# Shaping a minibinder for an Arthrobacter ANTAR protein

The target is an ANTAR domain-containing protein from Arthrobacter, and the sequence shown may be just one domain of it. The binding site is a mostly helical surface, where a patch of leucines and valines is bordered by charged side chains. The binder is a 77-residue miniprotein. All structures and effects on binding described here are computer predictions, not measurements.

Target sequence: MVKAPPQSVVEELVAVLLAGSSTEMFLAEAAAAAARRLGLPPPDGCSIAVSRRRRPVLAVCTSGLEGLHAGGEYGPGSPGGVVLGGGPDVVVADLAASHRWTALSGAADHGIRAFAAVALPLEGDRGVLSCYAGSAYAFGPAEMAAVHAVAAETAKALRLALLLDAQTNRAANLQSALESRTVVDLAAGIIMGQNGCSQQAAIDILRSVSNSRNIKIRNVAAGVVAAVSDRVSTHFDE

Starting binder: SDDDDVIEIELNGKKLKINKKILAIILNYDDMDDDEKDDFIKIIIRVLYKKANGKNSTVSPSDEDAEKVLSKVKSLL

This is the structural model for those sequences.
């Protein structure tokens, strides 16, 4: 039997990135692509969660599973939380026969009989691919090999997505820092004019007030600028 | 303009427009080795080549052609 080669999940997802999609939209497309490749159409499906440094867990699921995403499903007592925390794969052959995972009770109520969660092989960051099926025993050894293969392809594209996300976040942080510097420079100029001191001395005053009051230097500076603006307005009213 | 932000390369009669900003982000990422950077750029080349060959095309460049485009992209940066 001659079959066309399967579409590359990694290339499909890189196309999504090149279209300029948000990280959330990328994960939604990744979960959908995984579900398609694994033969898990609604009401079956997949979810993907990623843990990024100093940010909340970002999680998405395929259509029809939104109720399972409501709160808490990636905590330390859940299968997703165990895998996201570096633990082993979780495979539940039949949710009707096993009640080990309280976090999966919603999935059982939703008609899910089989569950699998595997790590997305990322470097530095952590991620989990979770799979849900209405048929018991849907994730035997052959299916788990396919789940791991999809996880590996997904992780490759996700590494690039997270790299781009991190660079966008770094650019926003740099812009915010530059804006703070402008108000500090303005406040320093006001102090220089009032005290007849150098710029460095004016900045040292702002830093001293910042440290002594435990207030960010940009907030100290904003107060200096505001105080001058109010005095000028008051004098003109007279 | 947006057109000044791309590298344009021809492969097998198809024009590939590759975003310079994405290339710069990949190439300047210190926690990724050169082989990994090259692999990502080749994936981008394959995606753009498929797009240039028509909607939902599965036509991929050969590995040799992907390597030639990669080398040319690097020479233009």
């Amino acid at each position: 039997m001659v079959k066309a080669p399967p579409q590359s999940v990694v290339e499909e997802l890189v196309a999504v990135l090149l279209a300029g999609s948000s990280t959330e939209m990328f994960l939604a497309e990744a979960a959908a692509a995984a579900a398609r490749r694994l033969g898990l159409p609604p009401p079956d499906g997949c979810s993907i969660a990623v843990s990024r440094r100093r940010r909340p867990v970002l999680a998405v699921c395929t259509s029809g599973l939104e109720g399972l995403h409501a709160g808490g499903e990636y905590g330390p007592g859940s299968p997703g939380g165990v895998v996201l925390g570096g633990g082993p794969d979780v495979v539940v052959a039949d949710l009707a026969a096993s009640h080990r995972w309280t976090a999966l009770s919603g999935a059982a109520d939703h008609g899910i009989r089989a569950f699998a969660a595997v790590a997305l092989p990322l470097e530095g960051d952590r991620g989990v691919l979770s799979c849900y099926a209405g048929s018991a025993y849907a994730f035997g050894p052959a299916e788990m090999a396919a789940v791991h293969a999809v996880a590996a392809e997904t992780a490759k594209a996700l590494r690039l997505a997270l790299l781009l996300d991190a660079q966008t976040n770094r650019a926003a942080n740099l812009q915010s820092a530059l804006e703070s510097r402008t108000v500090v420079d303005l406040a320093a100029g006001i102090i220089m004019g009032q005290n007849g001191c150098s710029q460095q001395a004016a900045i040292d005053i702002l830093r001293s007030v910042s440290n002594s009051r435990n207030i960010k230097i940009r907030n100290v500076a904003a107060g200096v600028v505001a105080a001058v603006s109010d005095r000028v307005s008051t004098h003109f009213d007279e | 303009s947006d057109d000044d932000d791309v590298i344009e390369i021809e492969l097998n009669g198809k024009k590939l427009k590759i975003n310079k900003k994405i290339l710069a982000i990949i190439l300047n990422y210190d926690d990724m080795d050169d082989d990994e950077k090259d692999d990502f750029i080749k994936i981008i080349i394959r995606v753009l080549y498929k797009k240039a060959n028509g909607k939902n095309s599965t036509v991929s460049p050969s590995d040799e052609d992907a390597e030639k485009v990669l080398s040319k992209v690097k020479s233009l940066l």

At the outset, the binder's first helix sets I25 and I26 against target L160, L163, L164 and Q167, and Y29 in the following loop rests on L163. From its second helix, F40, I43, I44, V47 and L48 cover a stretch that includes target V14, A15, L18, K156 and L160. Around them, binder E36, D39 and K50 form salt bridges with target R159, K156 and E11, respectively.

Each step alters the parent, meaning the best design so far, and is compared with it. Changes are always to the binder.

## The second helix and the charged rim

What happens with R46->Y in the second helix? The variant is less likely to bind, by the model. The parent's arginine only grazes target E11, and tyrosine makes no lasting contact with the target. Even a loosely placed positive charge may be useful beside this glutamate, though the contacts alone say little.

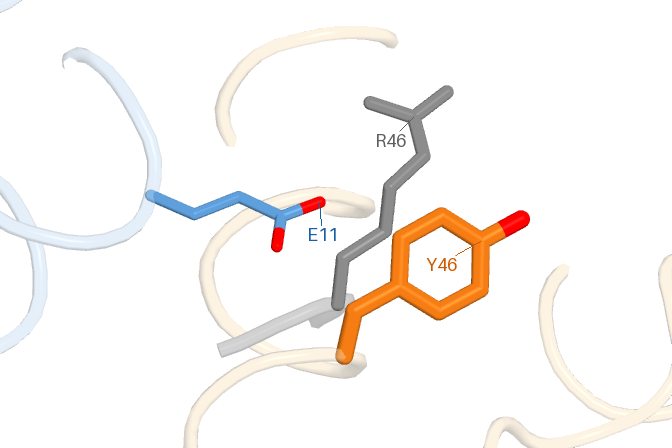
Binder R46->Y near target E11, with the old side chain in gray, the new one in orange and the target in blue. Each close-up shows one of several predicted models, with close polar atoms joined by dashes; some don't hold up in repeat predictions, and the text doesn't count them.

How does R46->P fare? It is predicted to be strongly deleterious. Proline brushes E11 much as arginine does, but elsewhere binder D39 loses its salt bridge to target K156, while binder F40 and I44 pick up target R159 and L160, respectively. Proline cannot donate a backbone hydrogen bond, so it probably distorts the helix that carries all these residues.

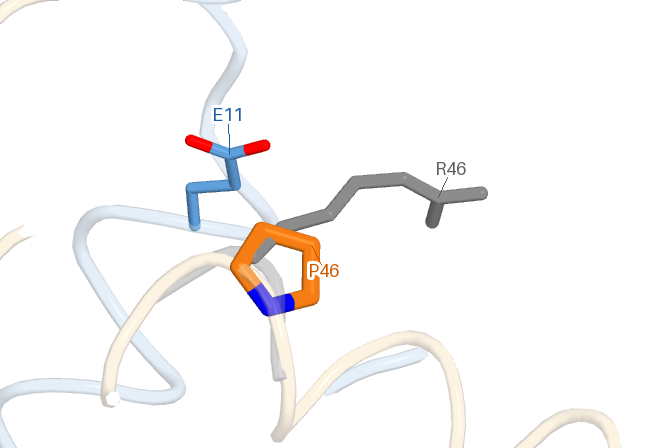
Binder R46->P beside target E11.

One turn along the helix, what does K50->R do? The predicted effect is neutral, and the parent stays. Arginine keeps the lysine's salt bridge to target E11, and also lies against target Q7 and hydrogen bonds to it. These additions bring no clear gain, and either basic side chain seems to serve.

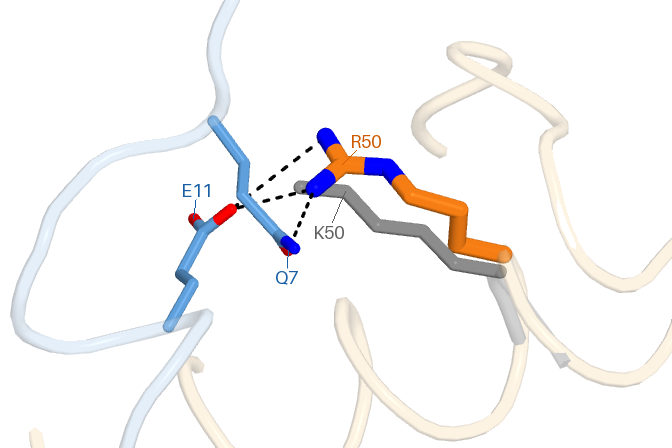
Binder R46's neighbor in the helix, position 50, is shown as K50->R with target Q7 and E11.

And R46->H? By the model, this variant is less likely to bind. Histidine, like arginine, hardly reaches target E11, but it is shorter and mostly uncharged at neutral pH, which may weaken the attraction. Binder D31 also ends up close to target E123, a pairing of like charges.

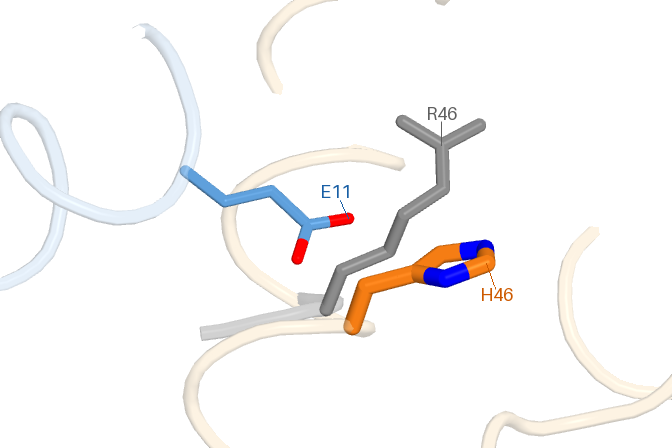
Binder R46->H near target E11.

Near the other end of the helix, what comes of E36->D? This change is predicted to be neutral and is not kept. The shorter acid preserves the salt bridge with target R159 and no longer sits close to the negative target E123. Relieving that apparent repulsion makes no clear difference.

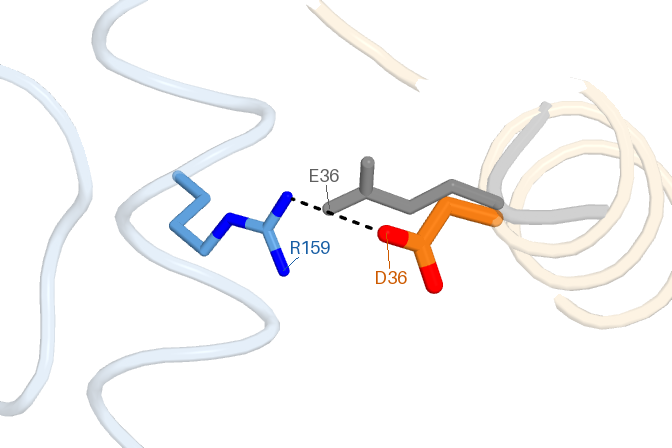
Binder E36->D with target R159.

## The hydrophobic patch and its borders

What is the effect of Y29->F + E36->W + V47->F? The combination is far less likely to bind, by the model, and no reliable bound arrangement emerges. In the parent, Y29 rests on target L163, E36 pairs with R159, and V47 nestles among E11, V14, A15 and L18. A phenyl ring may be too large for the valine's place, but the other two changes could also be responsible.

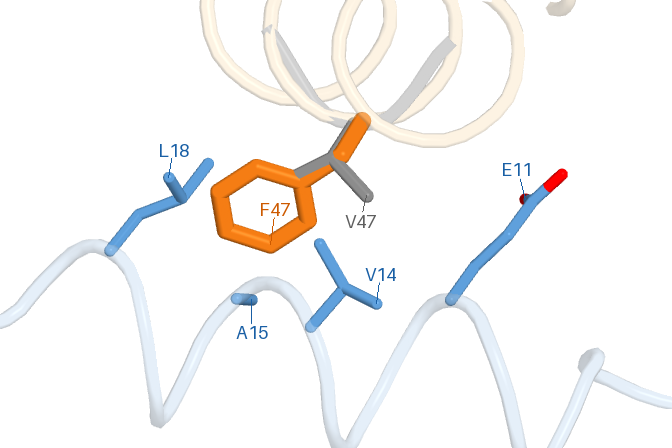
Binder V47->F, overlaid on the parent's pose, with target E11, V14, A15 and L18.

Back at position 46, how does R46->K compare? It is predicted to be deleterious. Lysine keeps the positive charge and even lies against target E11, so charge alone cannot account for the preference here. Arginine's broad guanidinium group or its strong tendency to form helices may matter, but the contacts do not settle this.

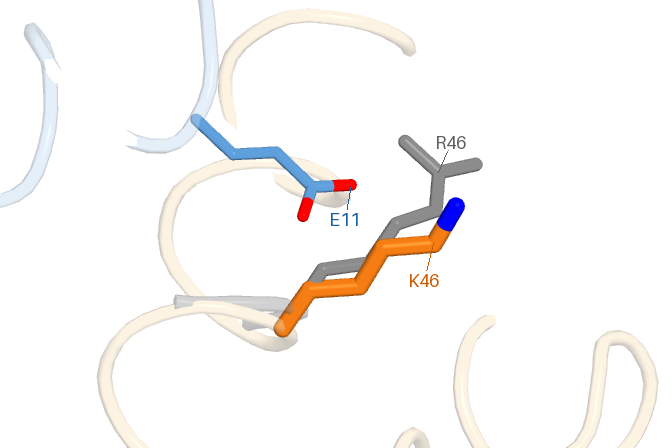
Binder R46->K next to target E11.

What follows from V47->A? The model makes this variant less likely to bind. Alanine still meets target V14 and A15 but gives up the valine's contacts with E11 and L18. The branched side chain apparently fills space on the target helix that a lone methyl group leaves empty.

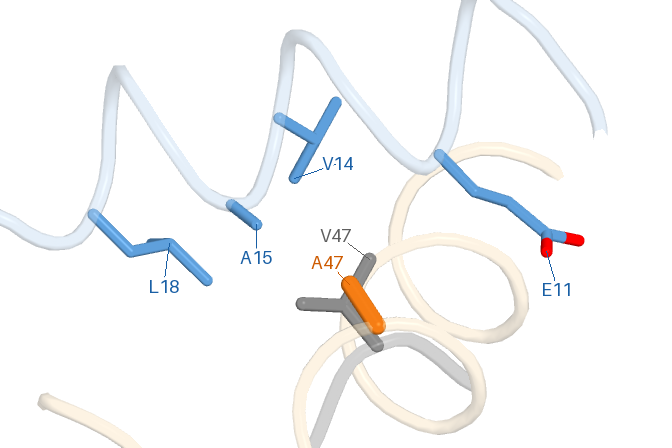
Binder V47->A facing target E11, V14, A15 and L18.

How does the design respond to Y29->H + E36->L + F40->L? Together they are predicted to be neutral, so the parent is unchanged. Histidine takes over the tyrosine's contact with target L163, and L36 leans on R159 in place of the salt bridge. L40 only skims K156, whereas phenylalanine sits against both K156 and L160. Binder I25 also lets go of target L164, and binder I43 of K156. The contacts do not explain why these losses cost so little, and one change may be offsetting another.

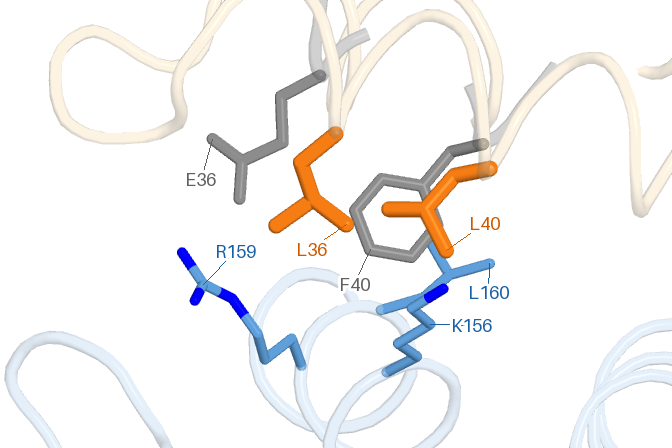
Binder E36->L + F40->L with target K156, R159 and L160.

What about I43->T + R46->H + K50->T? The prediction is strongly deleterious, with no trustworthy placement of the binder on the target. These changes put a small polar residue where I43 meets target V14 and K156, and remove both positive charges near E11, including the K50 salt bridge. R46->H is already unfavorable alone. The larger drop suggests that the threonines add to the damage, though their shares cannot be separated.

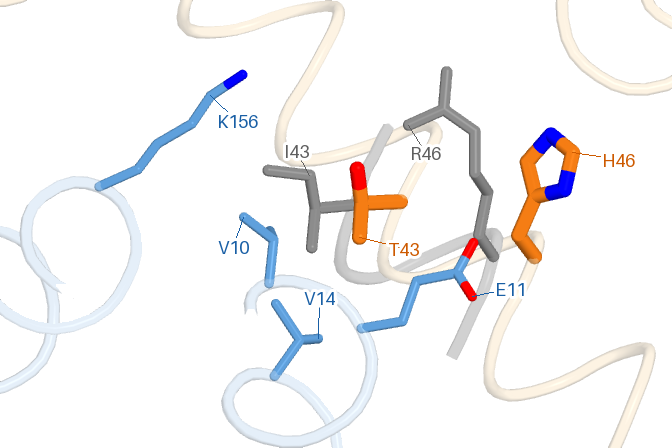
Binder I43->T + R46->H with target V10, E11, V14 and K156.

Where does I9->V + I25->T + K50->R lead? The variant is about as likely to bind as the parent, by the model, and is set aside. Position 9, in the binder's first strand, has no lasting target contact in either form. In the first helix, threonine keeps the isoleucine's contacts with target L163 and L164 but loses Q167, while R50 maintains the bridge to E11. Position 25 appears to tolerate a smaller, more polar residue, at least in this company.

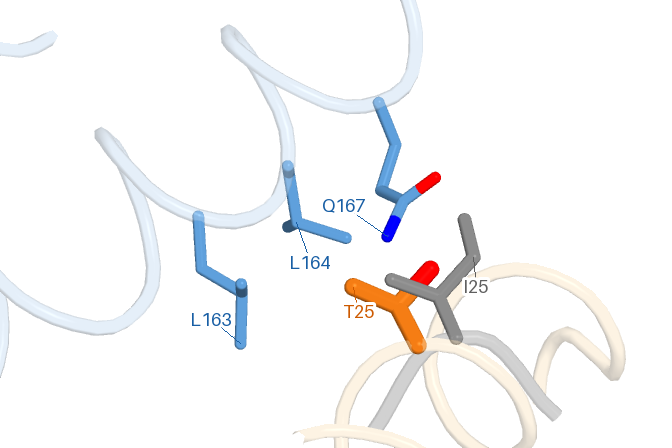
Binder I25->T with target L163, L164 and Q167.

## The connecting loop and the helix faces

In the loop between the binder's first two helices, what does M32->F do? It is predicted to be beneficial, and the variant becomes the new parent. Methionine scarcely reaches target L163, whereas phenylalanine settles against it. A rigid, flat ring probably covers this leucine better than a flexible chain does. The gain comes even though binder I43 loses its contact with target K156.

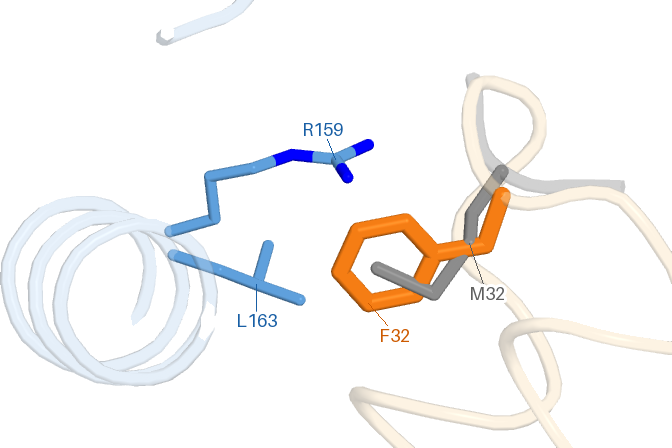
Binder M32->F with target R159 and L163.

In the second helix, what is the result of I44->Q? This variant is much less likely to bind, by the model. Glutamine still lies against target L18, and binder I22 now reaches that leucine too, so lost contact is not the explanation. More plausibly, a polar amide is costly in a greasy spot where it sheds water without finding hydrogen-bond partners. The binder's own packing may suffer as well.

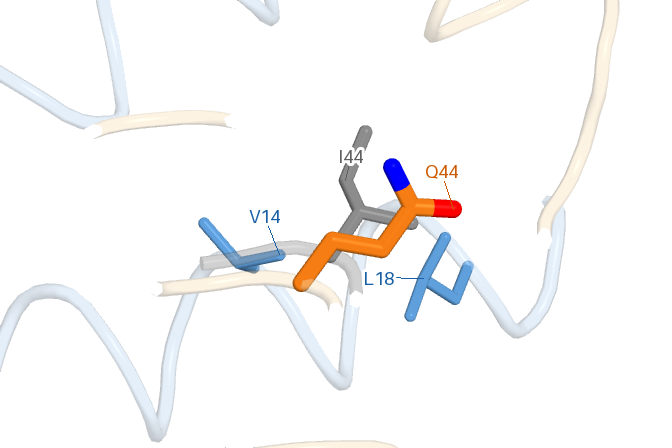
Binder I44->Q with target V14 and L18.

How does Y29->S + D31->E + F40->Y turn out? The set is predicted to be beneficial, and all three changes join F32 in the new parent. In the loop, serine retains only a trace of the tyrosine's contact with target L163. D31 just brushes target E123, while the longer E31 lies against it and forms a salt bridge with R159.

In the helix, Y40 keeps the phenylalanine's contacts with target K156 and L160 and adds a hydrogen bond to the K156 backbone, a natural role for its hydroxyl. Binder F32 now reaches L160 as well. Any of these could contribute, and this step cannot assign the credit.

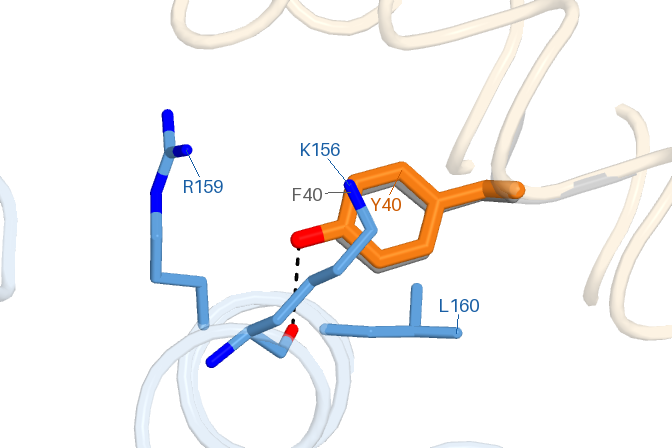
Binder F40->Y with target K156, R159 and L160.

What happens when the loop then takes E31->I? The outcome is predicted to be neutral, and E31 stays. Isoleucine gives up the contact with target E123 and the salt bridge to R159, but the backbone at position 31 now hydrogen bonds to R159. The salt bridge therefore seems replaceable, perhaps because the backbone offers that arginine another partner.

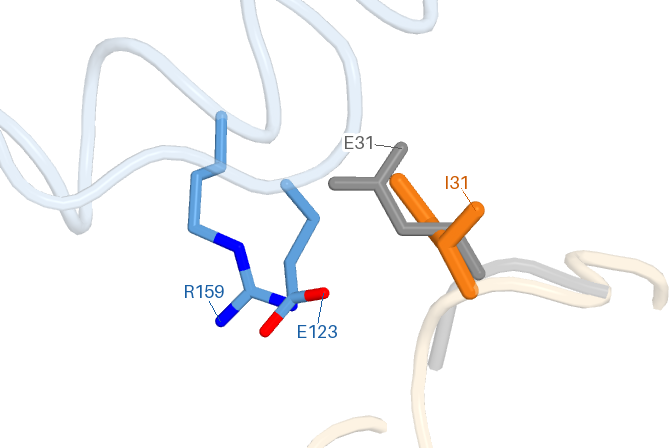
Binder E31->I with target E123 and R159.

## Around the edges of the interface

In a loop beyond the second helix, what does N56->G bring? By the model, the variant is neither clearly more nor less likely to bind, and it is not carried forward. Neither asparagine nor glycine holds a contact with the target. Glycine allows a more flexible backbone, which seems to matter little here.

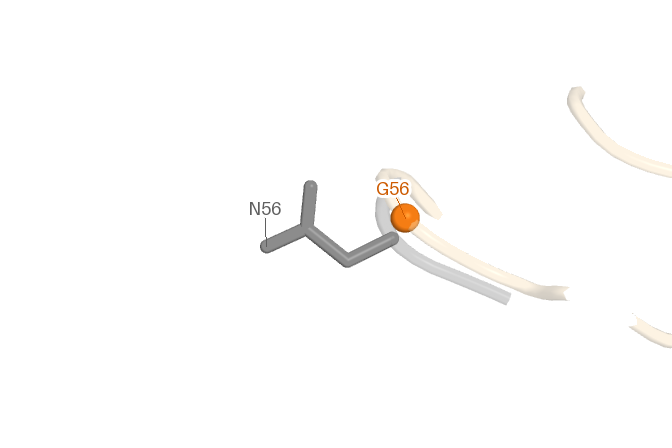
Binder N56->G, with no target residue near enough to be drawn.

Returning to the first helix, how does I25->M do? Its predicted effect is neutral, so isoleucine remains. Methionine keeps the contacts with target L163, L164 and Q167 and extends to L160. That leucine is already attended by binder I26, F32 and Y40, which may be why further coverage adds little.

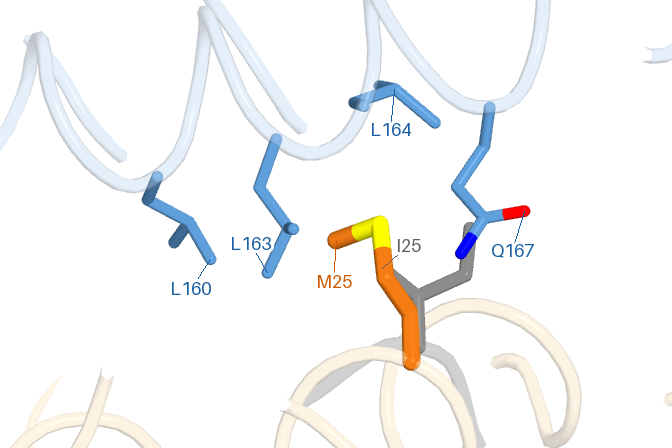
Binder I25->M with target L160, L163, L164 and Q167.

What does D39->W do in the second helix? This change is predicted to be neutral and is not adopted. The aspartate's salt bridge with target K156 gives way to an indole ring lying against K156 and V10. Lysine has a long hydrocarbon stem beneath its charge, so nonpolar contact may roughly make up for the lost ion pair.

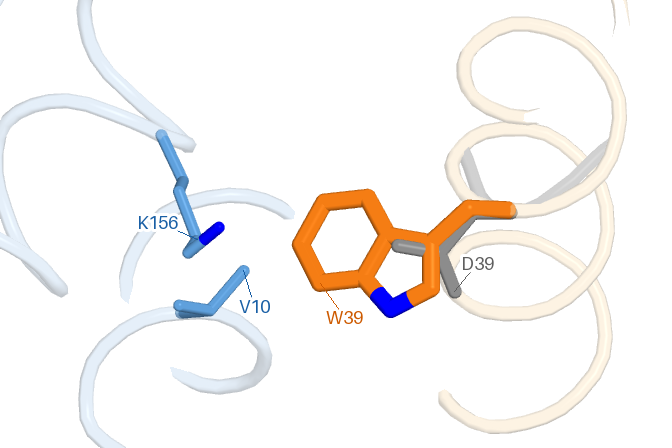
Binder D39->W with target V10 and K156.

## What this target wants from a binder

The best design overall carries Y29->S + D31->E + M32->F + F40->Y. By the model, it is far more likely to bind than the starting design, and its interface is predicted with confidence.

Final binder: SDDDDVIEIELNGKKLKINKKILAIILNSDEFDDDEKDDYIKIIIRVLYKKANGKNSTVSPSDEDAEKVLSKVKSLL

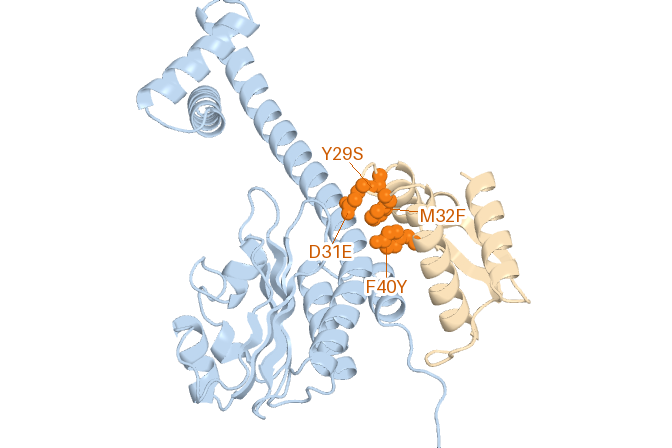
The whole final complex, with the target in pale blue, the binder in pale orange and the side chains that differ from the start as orange spheres.

The predictions favor a well-fitted nonpolar face on the binder's second helix. I43, I44, V47 and L48 together cover target V10, V14, A15 and L18. Position 44 is best kept hydrophobic, and position 47 prefers valine to the smaller alanine.

Over target L160 and L163, the predictions favor phenylalanine at binder position 32, the only change beneficial by itself, with I25 and I26 alongside. Tyrosine at 40 adds a hydrogen bond to the target K156 backbone, although its benefit appears only in combination with S29 and E31.

Near target E11, the favored arrangement is arginine at binder position 46, which forms a salt bridge in the final design, and lysine or arginine at 50. The binder's acids at 31, 36 and 39 complement target R159 and K156, but each can be replaced in some variant with little predicted effect. Positions 25 and 56 also leave some freedom.

The predictions argue most strongly against proline at 46 and glutamine at 44. They also disfavor the combination that brings bulky rings to 36 and 47, and the one that shrinks 43 while stripping the positive charges from 46 and 50. Extra contacts alone do not reliably make a design more likely to bind, by the model: what seems to count is whether a side chain's shape and polarity suit the surface it meets.